A methionine in the glycine-rich, phosphate-binding loop marked this site on shikimate kinase from Eubacteriales. An 83-residue minibinder lay across it. None of these binders was made or assayed, so every structure and outcome here is a computed prediction.

Target sequence: MSKKNVILIGFMGCGKTTVGRELAKKLNFRFIDTDYMVQKEESKSVEKIFDVFGEQYFREIEKNVCYKASNFKNCVISTGGGIIKHEENIANLRKTGIIIYLRATPERIYENLKYDNRRPLLKNKDKFQAICDLLDKRVHLYEKYADITIDINDNSPFILAKIIKNNVKSIL

Starting binder: MSDEEITEEELEQAKKDLEKLDAGNDSFFVKFFNNPRFRQAVIKVLAKDPELFAKFLERFEDFTDNEFLQNLFFDALDEELKK

Predicted structure:
Amino acid sequence: MSKKNVILIGFMGCGKTTVGRELAKKLNFRFIDTDYMVQKEESKSVEKIFDVFGEQYFREIEKNVCYKASNFKNCVISTGGGIIKHEENIANLRKTGIIIYLRATPERIYENLKYDNRRPLLKNKDKFQAICDLLDKRVHLYEKYADITIDINDNSPFILAKIIKNNVKSIL
Amino acid sequence: MSDEEITEEELEQAKKDLEKLDAGNDSFFVKFFNNPRFRQAVIKVLAKDPELFAKFLERFEDFTDNEFLQNLFFDALDEELKK
């Protein structure tokens, strides 16, 4: 079965949205964010959906979005936070998508989450350690699910998108 | 900013709610994102309690990967830590 989509997974702050948009441009694909799809289907923000209907309802809509997205073609799909916790979501996306893990160091993740360049994490060792510990717990899931792992290192989103395109070109 | 307006009672309630966070409690995050005073109280507790911070971070990472929500949380936390 040929793969029609590219699926981005990774820890918070790894750049899924930014790299995904750039990759979609390079592939002439649509860019889709699963949280955005949920908001469009419900005509409500994620916050409003949780407020009115609760998390269980949000997760059911999220599952439906993953199922619908698996029937799309020529999409780069950035995944929401809870998607990798439910193997059914991954199984659906994998039917037509190549799963790419964007792997980043804890330092890089924290820098991406903060944008201001002052690096307050150096003043907050316990917060940085909590990020490291959580990432360590999650790495095995990302690596288990990934078809291809790409280290983000110091590369720009433009360079990362080029690397990913070269890795997936023969498979699409 | 309005840190002086958060009462001791609000801080204690935020701490209790964080301690209960272990079990798929979607009402916590609904309140967190929709109630600025509750969010502010939670942030003040998280800034001072490493164990509760680690617990919150794990559940938050599971909850959503939405960049807007992530920025809202980390910006508020950073602002509190500067004090």

The binder's fourth helix supplied much of the starting interface, with Leu57 against the target's Met12, Ala130, Ile131 and Leu134, and an acidic stretch facing the target's lysines and arginines. Each mutant was compared with the baseline, the best design up to that point.

## Mutant 1: A47Q

Binder Ala47, in helix 3, hydrogen-bonded through its backbone to target Lys127. When binding was examined for A47Q, the predicted result was rough parity with the baseline, which stayed. Glutamine kept that bond, as one would expect of a main-chain contact, while polar contacts elsewhere shuffled to no net benefit.

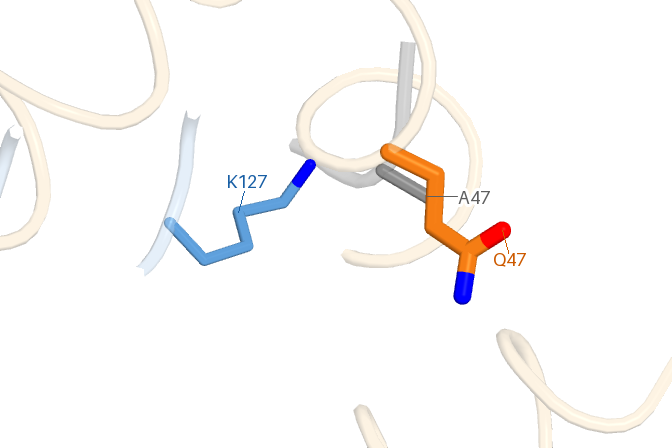
A47Q beside target Lys127, with the old side chain gray, the new one orange and target residues blue. Dashes in these pictures mark polar contacts in a single prediction; a bond that most other predictions lack is treated as absent in the text.

## Mutant 2: L69I

Binder Leu69, in helix 5, only grazed target Glu47. Following L69I, the binder was predicted to bind about as tightly, and the baseline stood. Isoleucine grazed the same glutamate, and presumably neither hydrocarbon had much to offer a carboxylate.

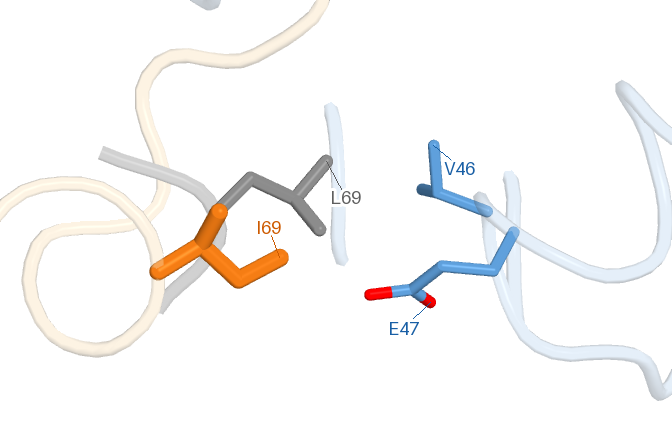
L69I with target Val46 and Glu47.

## Mutant 3: V30E

Binder Val30, in helix 2, rested against target Asp51. The V30E mutant probably bound about as strongly, by prediction, and was not kept. The model could not be placed reliably, so there were no contacts to interpret.

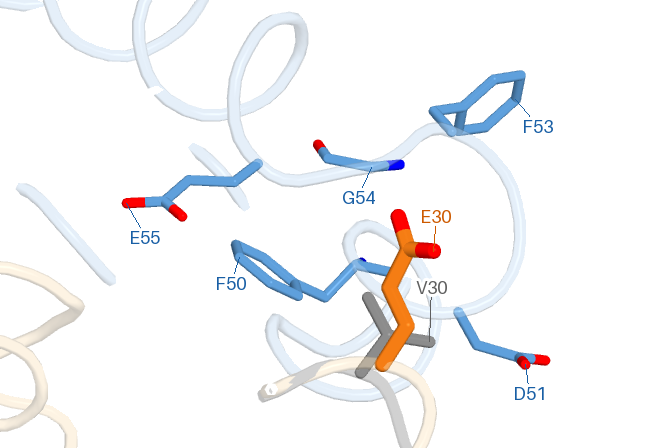
V30E near target Phe50, Asp51 and Glu55.

## Mutant 4: D75Y

Binder Asp75, in helix 5, brushed target Lys114. For D75Y, computed binding came out roughly level with the baseline, which remained. The tyrosine found no lasting partner, apparently exchanging a marginal contact for an unused ring.

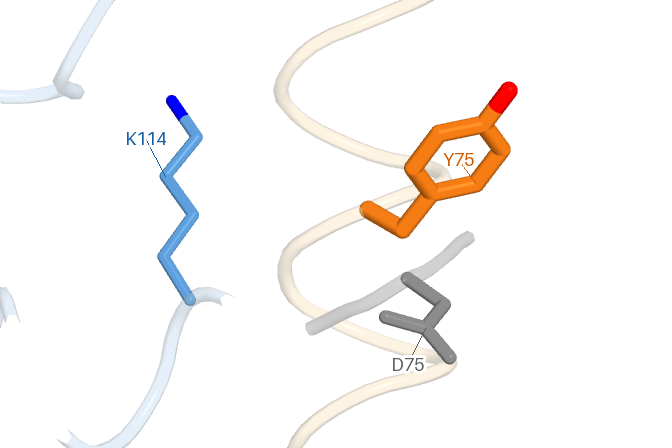
D75Y with target Lys114.

## Mutant 5: F63K

Binder Phe63, at the end of helix 4, leaned on target Phe50. After F63K, the binder was expected to hold the target about as tightly, and the baseline was unchanged. Lysine still lay against Phe50 and added a salt bridge to target Glu55, though neighbouring hydrogen bonds to target Gly82 and Asp35 disappeared. Its long stem and positive tip may have roughly made up for the ring.

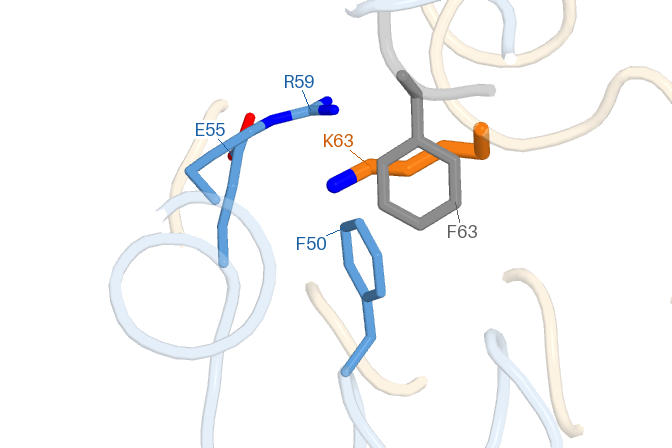
F63K among target Phe50, Glu55 and Arg59.

## Mutant 6: D75M

Binder Asp75, with its light touch on target Lys114, was next replaced by methionine. In the prediction, D75M bound about as strongly and was set aside. Its placement was too uncertain to offer an explanation.

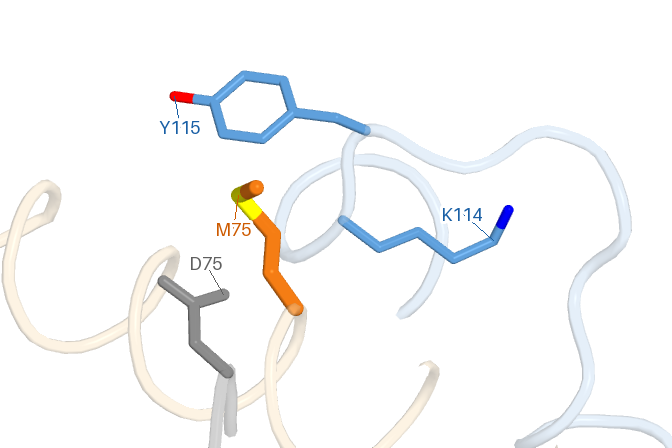
D75M near target Lys114 and Tyr115.

## Mutant 7: N71H

Binder Asn71, in helix 5, only just reached target Leu113. The predicted result for N71H was a large gain in binding, and it became the baseline. Histidine hydrogen-bonded to the backbone of target Asn112 and nestled against Leu113, Lys114 and Tyr115. Binder Asp75 now bonded to the backbone of target Tyr115, and binder Glu61 to that of Met12, although bonds to target Tyr142 and Gly82 were lost. A flat ring that also hydrogen-bonds probably anchored helix 5 where the smaller amide could not.

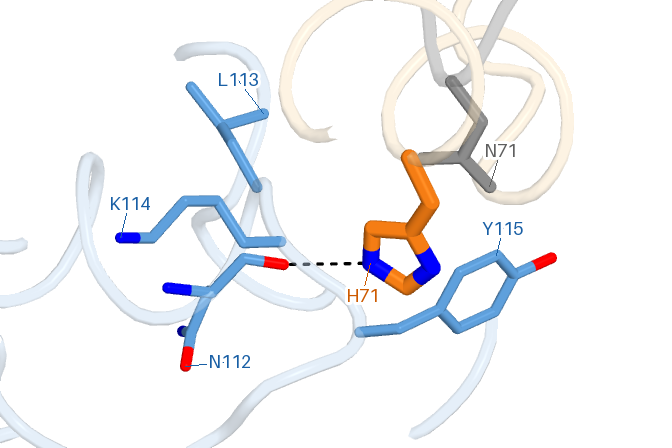
N71H against target Asn112, Leu113, Lys114 and Tyr115.

## Mutant 8: V30E

In the baseline carrying His71, binder Val30 touched target Glu47 and Asp51. Following V30E, this binder was predicted to bind more tightly, and the replacement was kept. Glutamate retained those contacts and reached target Lys48, while binder Ser27 gained a hydrogen bond to Asp51 and His71 bonded to target Tyr115. The added contacts seem to have outweighed the like charge of Asp51 nearby. Since the same replacement had been neutral earlier, its value may have depended on His71 first settling the binder.

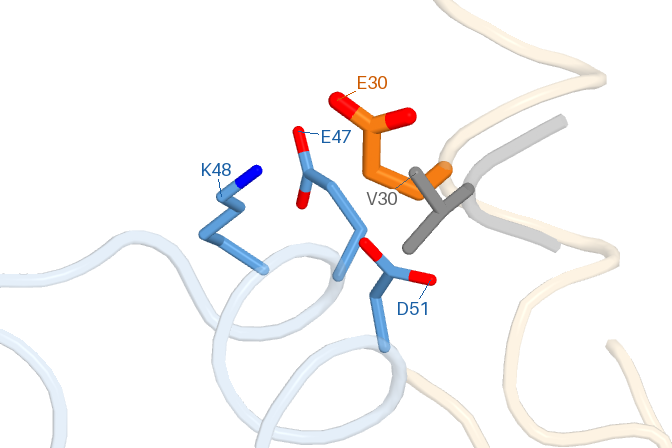
V30E with target Glu47, Lys48 and Asp51.

## Mutant 9: R59E

Binder Arg59, in helix 4, formed a salt bridge with target Glu55. By the calculation, R59E probably bound less strongly, and it was dropped. The glutamate made no persistent contact, and binder Ser27 lost its bond to target Asp51. Reversing the charge likely turned an attraction to this acidic patch into a repulsion.

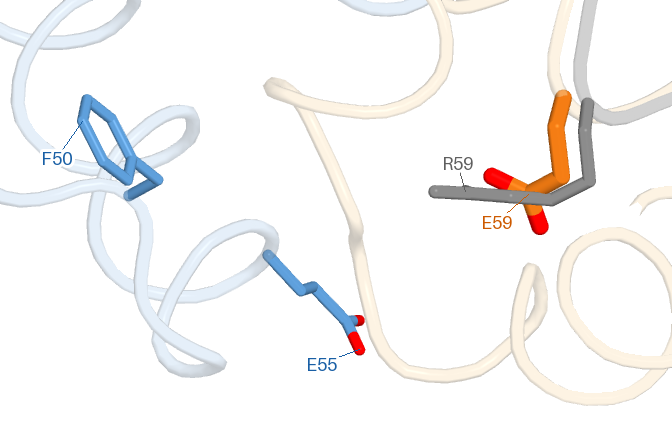
R59E near target Phe50 and Glu55.

## Mutant 10: F53E

Binder Phe53, in helix 4, lay against target Lys127 and Ala130. Examined for binding, F53E showed a large predicted loss, so the baseline held. No dependable arrangement of the complex emerged. The ring had plausibly covered the alanine and the lysine's hydrocarbon stem, a job ill suited to a carboxylate even with a positive charge close by.

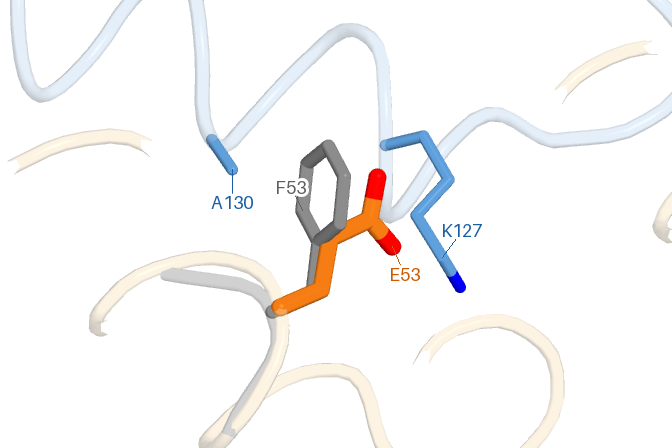
F53E laid onto the earlier design's pose, with target Lys127 and Ala130.

## Mutant 11: F29H

Binder Phe29, in helix 2, skimmed target Glu47. With F29H, the binder was expected to bind about as tightly as the baseline, which was retained. Histidine met target Glu47 and Phe50 and hydrogen-bonded to Asp51, as did the nearby binder backbone. However, binder Ser27 gave up its own bond to Asp51 and binder Asp26 left target Gly54, so this looked like an even trade.

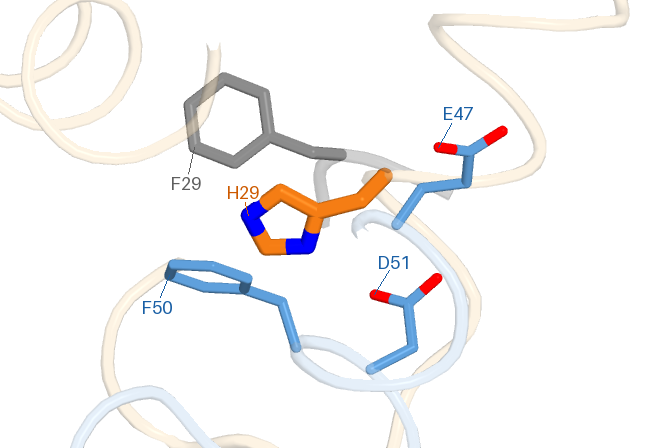
F29H with target Glu47, Phe50 and Asp51.

## Mutant 12: F74L

Binder Phe74, in helix 5, spanned target Met12 and Leu113. The F74L mutant was predicted to bind far less strongly and was discarded. Leucine kept Leu113 but lost Met12, and binder Asp75 lost its bond to the backbone of target Tyr115. Hydrophobicity alone was apparently not enough, and the ring's reach was probably needed to join the two target loops.

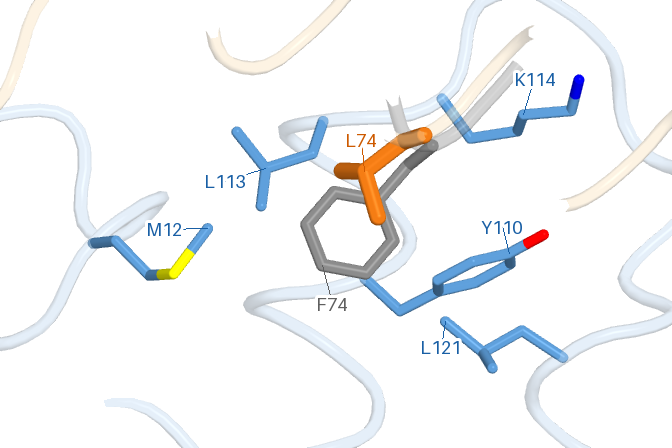
F74L among target Met12, Tyr110, Leu113, Lys114 and Leu121.

## Mutant 13: E67S

Binder Glu67, in helix 5, hovered at the edge of target Gly15, Lys16, Thr17 and Thr18. For E67S, the computed result was a large loss of binding, and the baseline stayed. Serine made no stable contact, and distant contacts with target Asp51 and Pro120 lapsed. Such light contacts hardly explain the size of the drop, though a phosphate-binding loop may favor a nearby negative charge.

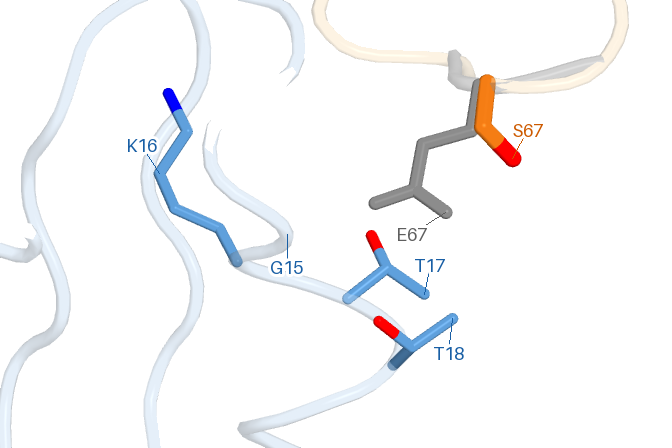
E67S beside target Gly15, Lys16, Thr17 and Thr18.

## Mutant 14: L69K

In this baseline, binder Leu69 had no consistent contact with the target. Following L69K, tighter binding was predicted, and the replacement was carried forward. Lysine formed a salt bridge with target Glu47, although binder His71 lost its hydrogen bond to Tyr115 and Asp78 left target Pro120. The complementary charge probably supplied what leucine and isoleucine both lacked.

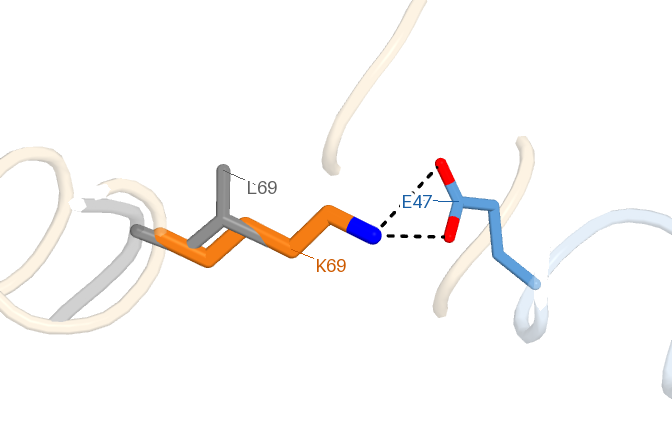
L69K with target Glu47.

## Mutant 15: F63D

Binder Phe63 by now sat against target Val46, Glu47 and Phe50. The F63D mutant probably bound far less strongly, according to the model, and was not kept. Aspartate still touched Phe50 and paired with target Arg59, but it lost Val46 and Glu47 and brought its charge close to target Glu55. The binder's own Arg59 also lost its bridge to Glu55. Lysine had been tolerated here in the starting design, which suggests that aspartate was too short, unfavorably charged, or both.

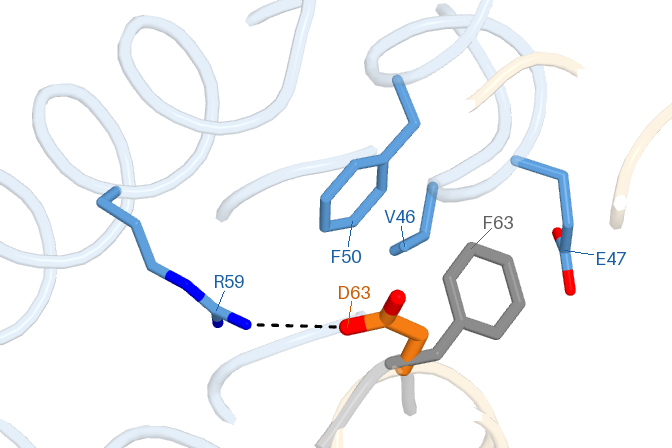
F63D among target Val46, Glu47, Phe50 and Arg59.

## What the target wants

The best design combined N71H, V30E and L69K. Its interface was modelled with confidence, and it was predicted to bind far better than the start.

Final binder: MSDEEITEEELEQAKKDLEKLDAGNDSFFEKFFNNPRFRQAVIKVLAKDPELFAKFLERFEDFTDNEFKQHLFFDALDEELKK

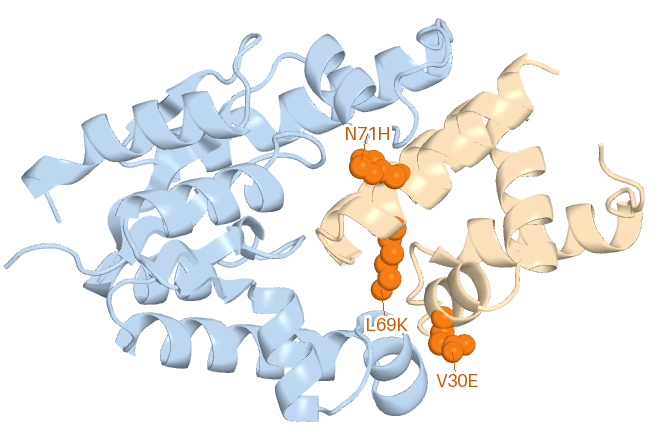
The whole final complex, with the target pale blue, the binder pale orange and the side chains that differ from the start as orange spheres.

The predictions favored aromatic rings at binder position 53, against target Lys127 and Ala130, and at 74, between target Met12 and Leu113. At 71 they favored histidine, which both fitted against the target's 112–115 stretch and hydrogen-bonded to it. Binder position 63 accepted phenylalanine or, in the starting design, lysine against target Phe50.

Charge preferences were local. Positive side chains at binder positions 59 and 69 suited target Glu55 and Glu47, while glutamate was preferred at 67, beside the phosphate-binding loop, and at 30 once His71 was present. Binder Leu57 and the acidic Glu58, Glu61, Asp62 and Asp65 also carried the modelled interface, the acids pairing with target Lys137, Arg138, Lys85 and Lys16, though none of these positions was varied.

The predictions argued against acids at binder positions 53, 59 and 63, against shrinking Phe74, and against trimming Glu67 merely because its contacts looked slight.